An arginine projects from a helix at this site on TsaE, a tRNA threonylcarbamoyladenosine biosynthesis protein from Chloroflexota. The binder is a nanobody. All structures and effects on binding here are computed, not measured, and may be mistaken.

Target sequence: MNHYSVTLQGLDKTAALGAVIAEHLRPGDRVLLHGEMGAGKTTLARSIGAALQAAPPLSSPTFILLSEHSGRLPIWHLDAYRLGPGADPNASGLLDERQLLGVTLIEWPEYFGITADGLLGASDLHLTITGSDEGVRSVDLRTGDAERLAAIAAQWQAQHVGATER

Starting nanobody: QVQLQESGGGLVQAGGSLRLSCAASGSISGVLAMTWYRQAPGKQREWVATMYINGGTKYASSVEGRFTLSRDNAKNTVYLQMNSLKPEDTAVYYCNLYLAAEDYWGQGTQVTVSS

Numbering runs sequentially along each chain, without an antibody scheme. The arginine is the target's Arg46, flanked by helical residues Leu11, Ala15, Thr43, Ser47 and Ala50 and by a loop from Gln53 to Leu58. Mutations are always in the binder.

## Step 1: L32R/D103N

Basically, L32R/D103N pushes predicted binding steeply downward. In the starting binder, Leu32 of CDR1 rests against the target's Ala15, Arg46, Ser47 and Ala50, while Asp103 of CDR3 forms a salt bridge with Arg46. The variant cannot be placed reliably. A positive charge near Arg46 and the loss of a negative one could each be responsible.

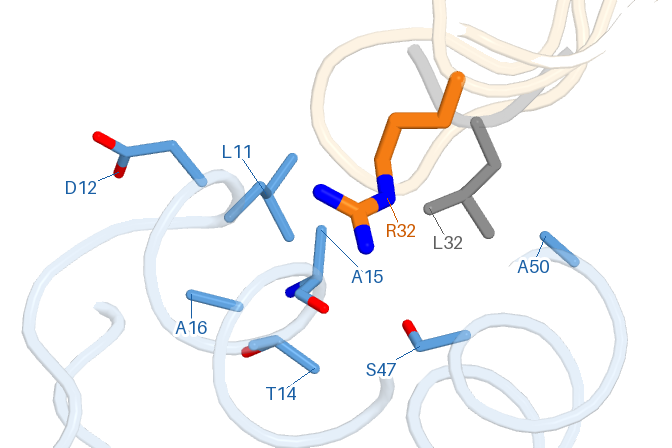
L32R overlaid on the earlier pose near the target's Ala15, Ser47 and Ala50, with the old side chain gray, the new one orange and target residues blue. Here and below, any dashes link polar atoms that lie close in one sampled model; the description keeps to bonds found in a majority of the models.

## Step 2: Y52D/D103E

The binder with Y52D/D103E should bind far less avidly than the best design so far. Its Tyr52, in CDR2, originally lies against the target's Ala50 and Gln53 and hydrogen-bonds to the Ala54 backbone. Aspartate lacks the ring's reach and surface, and glutamate at 103 keeps the charge but lengthens the side chain. With no dependable pose, either remains suspect.

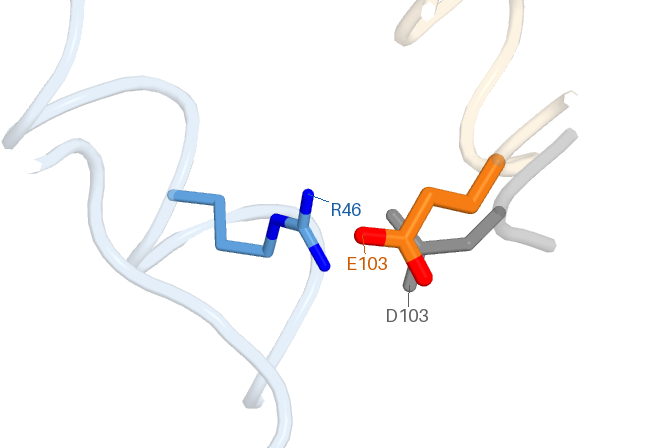
D103E overlaid on the earlier pose beside the target's Arg46.

## Step 3: L32V/Y98H

The predicted effect of L32V/Y98H on binding is strongly negative. The binder's Tyr98, in CDR3, starts out touching the target's Thr43 and Arg46, with a hydrogen bond to Thr43. Both replacements are smaller and may leave gaps against the helices, though the variant's position is too uncertain to tell.

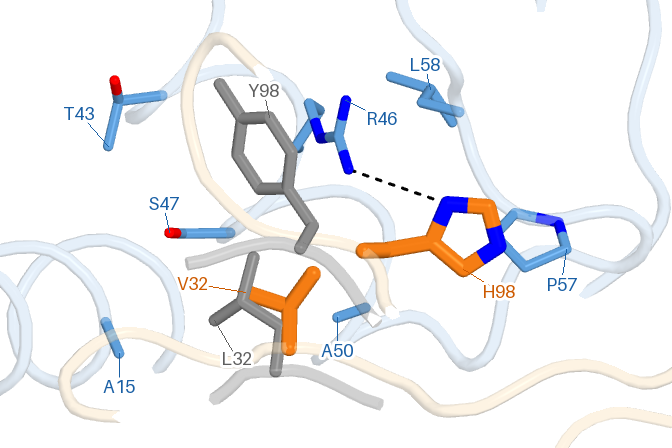
L32V/Y98H with the target's Ala15, Thr43, Arg46, Ser47 and Ala50.

## Step 4: G56Y/L99I

Basically, G56Y/L99I sends expected binding sharply downward. Before the change, the binder's Gly56 grazes the target's Gln53, and its Leu99 contacts the target's Leu11. No trustworthy pose emerges. Glycine allows backbone shapes that tyrosine resists, which could matter in CDR2, but the isoleucine cannot be cleared.

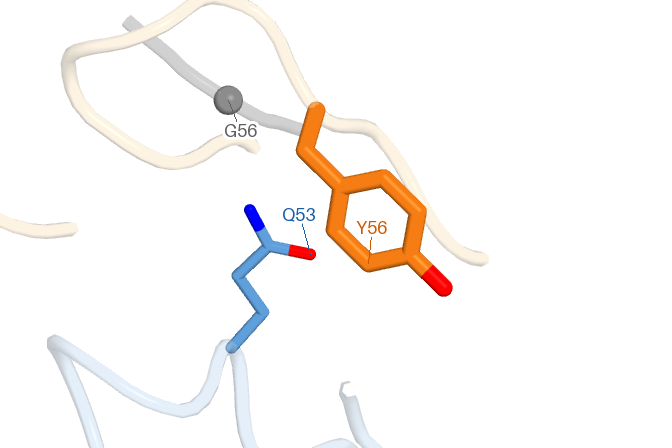
G56Y near the target's Gln53.

## Step 5: L32M/G56A

With L32M/G56A, the binder should hold the target much less avidly than the best design so far. Both changes are chemically mild, yet the model again fails to settle on a pose. The binder may need leucine's branched shape against the helices, glycine's flexibility near the target's Gln53, or both.

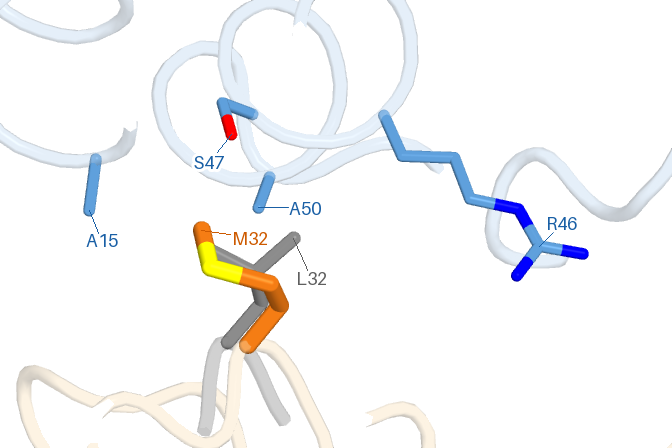
L32M with the target's Ala15, Arg46, Ser47 and Ala50.

## Step 6: L32D/K58M

The computed effect of L32D/K58M on binding is negative. Methionine keeps the contact that the binder's Lys58, in CDR2, makes with the target's Ala55. Asp32, however, keeps none of leucine's contacts, and the binder's Tyr98 loses hold of Thr43. A short, charged side chain probably suits this largely nonpolar patch poorly, although the mutations are not tested separately.

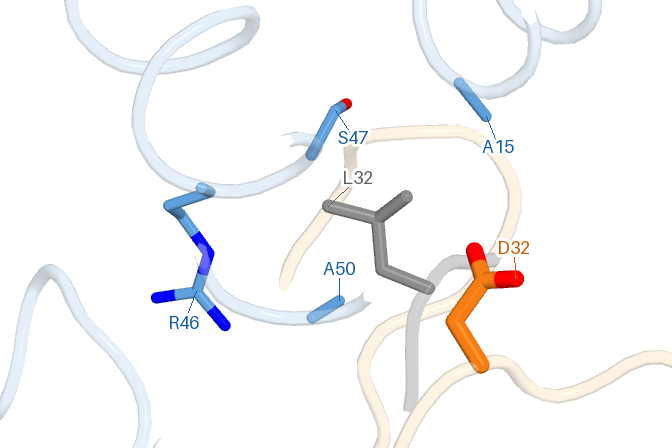
L32D with the target's Ala15, Arg46, Ser47 and Ala50.

## Step 7: N54D/D103Y

Basically, N54D/D103Y drives predicted binding far downward. The binder's Asn54 only brushes the target's Gln53, whereas Asp103 supplies the salt bridge to Arg46, which tyrosine cannot form. Losing that charge pair is a plausible cause, but the variant has no reliable pose, and the new charge at 54 may contribute.

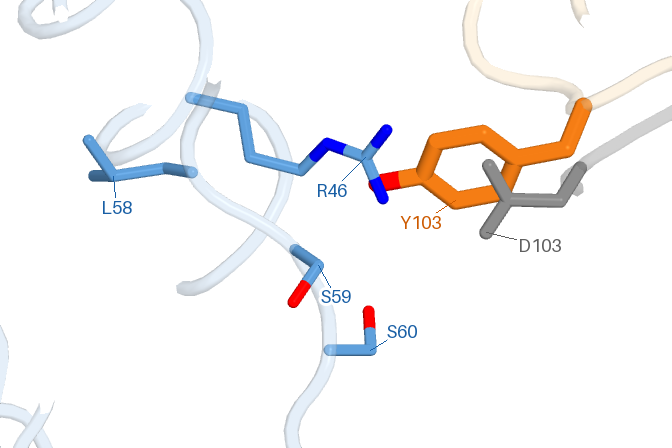
D103Y overlaid on the earlier pose near the target's Arg46, Leu58, Ser59 and Ser60.

## Step 8: K58Q/A100I

The binder with K58Q/A100I should bind less avidly than the best design so far. Its Gln58 keeps the Ala55 contact and adds a hydrogen bond to the backbone of the target's Gln53. Where Ala100 only skims the target's Leu11, Ile100 presses against Leu11, Thr14, Ala15, Thr43 and Ser47. The pose shifts, however, and the binder's Leu32 loses Ala15 and Ser47, suggesting that isoleucine displaces a useful neighbour.

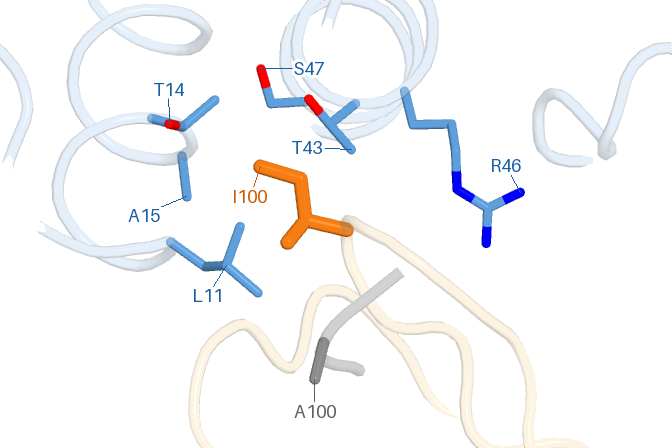
A100I, with the old binder overlaid on the new pose, near the target's Leu11, Ala15, Thr43 and Ser47.

## Step 9: I53V

The predicted effect of I53V on binding is positive, and the mutation is carried forward. Neither isoleucine nor valine at this CDR2 position touches the target consistently. Elsewhere, the binder's Tyr98 leaves Thr43 to lie against the target's Pro57 and Leu58, hydrogen-bonding to the Leu58 backbone. The contacts do not explain how removing one carbon brings this about.

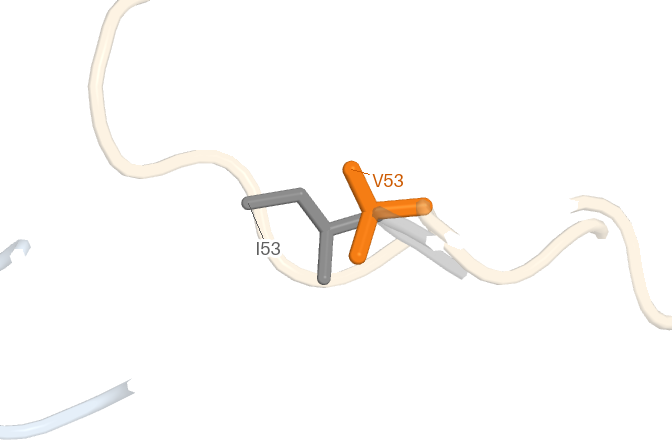
I53V, with no target residue close enough to draw.

## Step 10: S29H/K58R

Basically, S29H/K58R pushes predicted binding upward, and both mutations join I53V. The binder's Lys58 contacts only Ala55, while Arg58 also reaches the target's Gln53 and Gly71 and hydrogen-bonds to the side chain and backbone of Gln53. Arginine's broad tip, rich in donors, seems suited to this loop.

In CDR1, Ser29 has no lasting contact, but His29 just reaches the target's Asp12, and the backbone of the binder's Gly30 gains a hydrogen bond to it. Either mutation could account for the improvement.

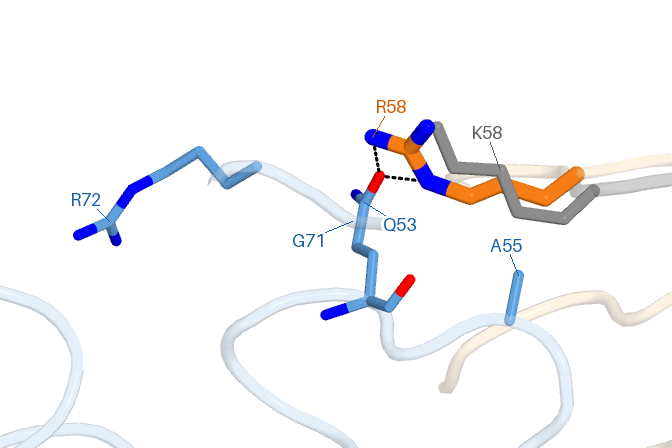
K58R with the target's Gln53, Ala55, Gly71 and Arg72.

## Step 11: L99T

The binder with L99T should bind far more avidly than the best design so far, so threonine stays. By now, the binder's residue 99 meets the target's Arg46 through a backbone hydrogen bond, which survives the mutation. The binder's His29 gains a hydrogen bond to Asp12, while Arg58 loses its bond to the Gln53 backbone and Ala100 leaves Thr43.

These changes do not obviously explain so large a gain. A small polar side chain may suit the CDR3 loop better than a leucine with no steady partner on the target.

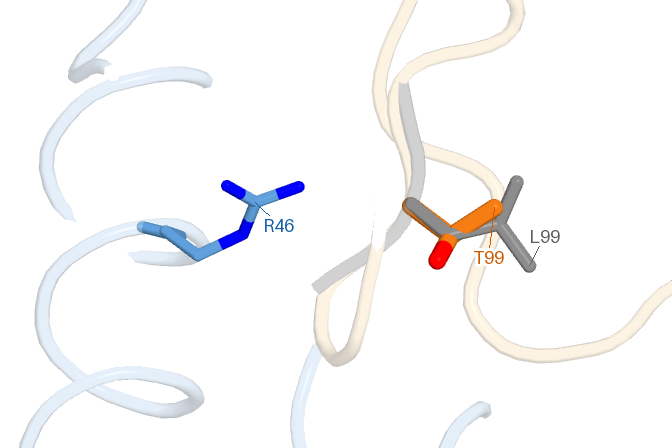
L99T beside the target's Arg46.

## Step 12: D103Y

The modelled effect of D103Y on binding, this time as a lone mutation, is negative. Tyr103 hydrogen-bonds to the target's Arg46 and lies against it and Ser59, but the salt bridge is gone. The binder's Thr99 and Glu102 also lose their backbone bonds to Arg46, although Ala101 gains one. Aspartate appears to offer both charge and a geometry that keeps CDR3 around the arginine.

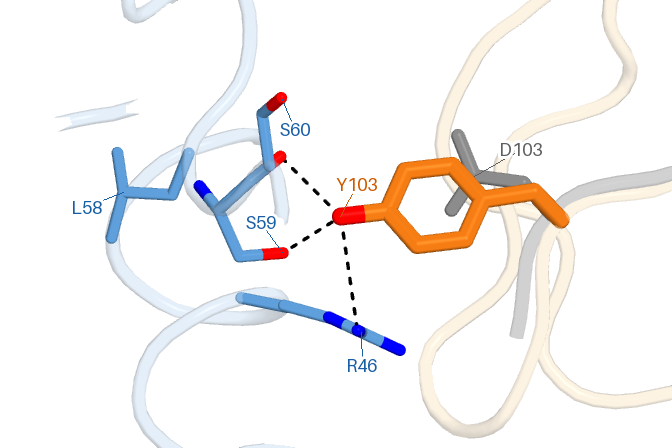
D103Y with the target's Arg46, Leu58, Ser59 and Ser60.

## Step 13: G30D/L32W

Basically, G30D/L32W forces expected binding a long way downward. Trp32 touches the same target residues as leucine, but Asp30 loses glycine's backbone bond to the target's Asp12 and brings a like charge close to it. The binder also loses the bond from His29 to Asp12, the Tyr52 contact with Ala50 and the Ala100 backbone bond to Arg46. Charge repulsion, tryptophan's bulk or both may be responsible.

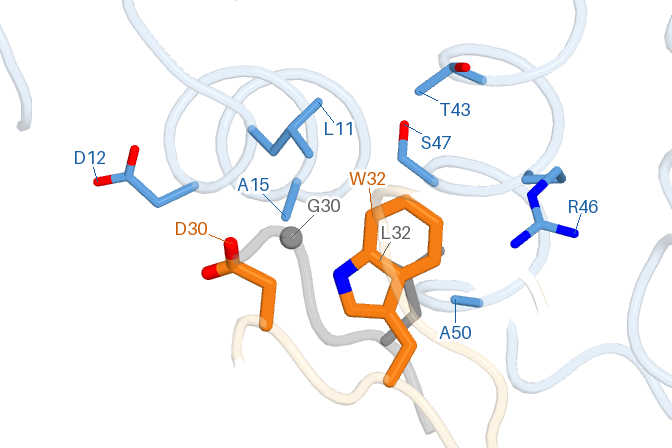
G30D/L32W with the target's Asp12, Ala15, Arg46, Ser47 and Ala50.

## Step 14: Y52I

With Y52I, the binder should bind less avidly than the best design so far. Its Tyr52 rests against the target's Ala50 and Gln53 and hydrogen-bonds to the backbone of Gln53 and Ala54. Isoleucine retains only the contact with Gln53. A nonpolar side chain alone seems insufficient where a long ring with a hydroxyl can reach the loop's backbone.

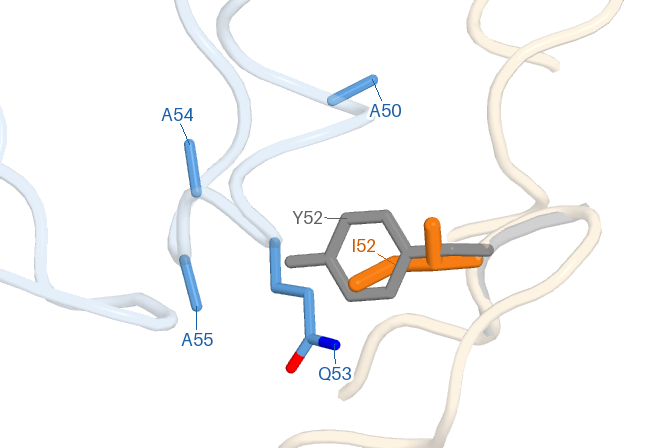
Y52I with the target's Ala50, Gln53, Ala54 and Ala55.

## Step 15: A101S

The predicted effect of A101S on binding is about neutral, and alanine is retained. Both side chains sit against the target's Leu11. Serine's hydroxyl finds no new partner on the target, so this CDR3 position seems to accept either small residue.

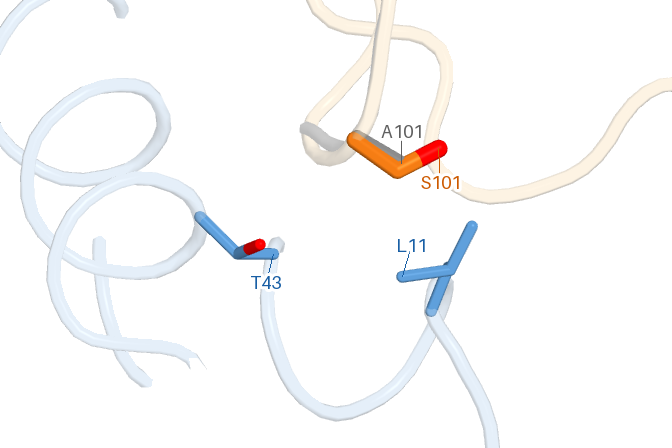
A101S near the target's Leu11 and Thr43.

## Step 16: A100M

Basically, A100M pushes computed binding downward. Methionine keeps alanine's backbone bond to the target's Arg46 and adds contacts with Leu11, Thr14, Ala15 and Thr43. Meanwhile, the binder's His29 and Gly30 lose their bonds to Asp12, and Leu32 loses Ala15. As with isoleucine in step 8, a larger residue here appears to crowd CDR1 away from the target.

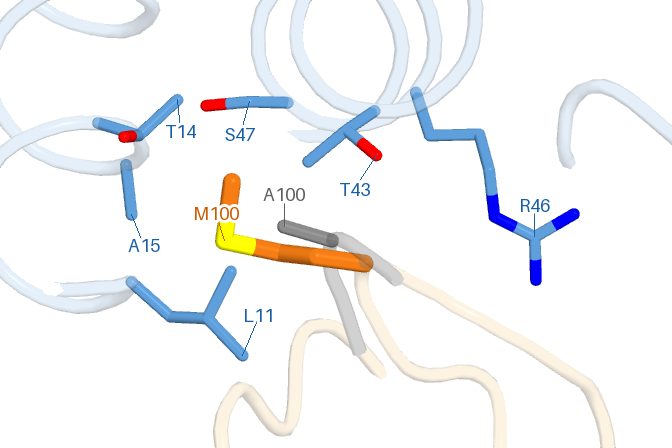
A100M with the target's Leu11, Thr14, Ala15, Thr43 and Arg46.

## What the target wants

The best design overall comes from step 11 and carries S29H/I53V/K58R/L99T. It is predicted to bind far better than the starting nanobody, and its interface is modelled with confidence.

Final nanobody: QVQLQESGGGLVQAGGSLRLSCAASGSIHGVLAMTWYRQAPGKQREWVATMYVNGGTRYASSVEGRFTLSRDNAKNTVYLQMNSLKPEDTAVYYCNLYTAAEDYWGQGTQVTVSS

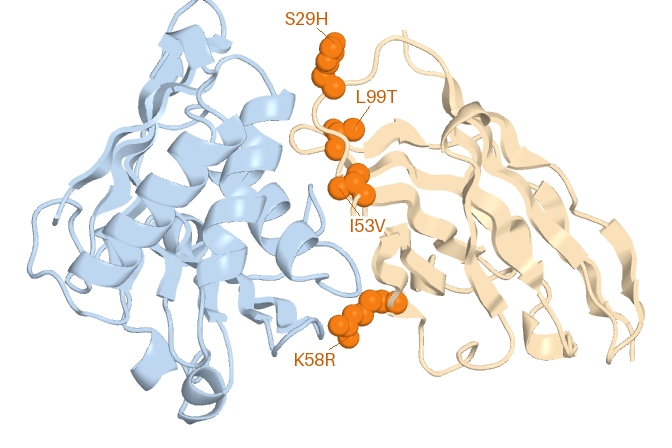
The whole final complex, with the target pale blue, the binder pale orange and side chains that differ from the start as orange spheres.

The predictions favor a CDR3 that wraps the target's Arg46, with Asp103 supplying a salt bridge and Thr99, Ala100 and Glu102 offering backbone hydrogen bonds. They prefer threonine to leucine at binder position 99 and small residues at 100 and 101. The binder's Tyr98 spans Arg46, Pro57 and Leu58.

Along the target's loop, the favored binder has Tyr52 and Arg58 for hydrogen bonding, with framework Trp47 against Ala55 and Pro56. Its Val53 helps without direct contact. In CDR1, it has His29 and Gly30 bonding to the target's Asp12, and the medium-sized, nonpolar Leu32 against the helices.

The predictions argue against losing the charge at binder position 103, the tyrosine at 52 or the small size at 100, where added contacts come at the expense of CDR1. Every variant replacing the binder's Leu32, Gly30, Gly56 or Tyr98 also fares worse, though always with a second mutation present, so keeping those residues is a more tentative preference.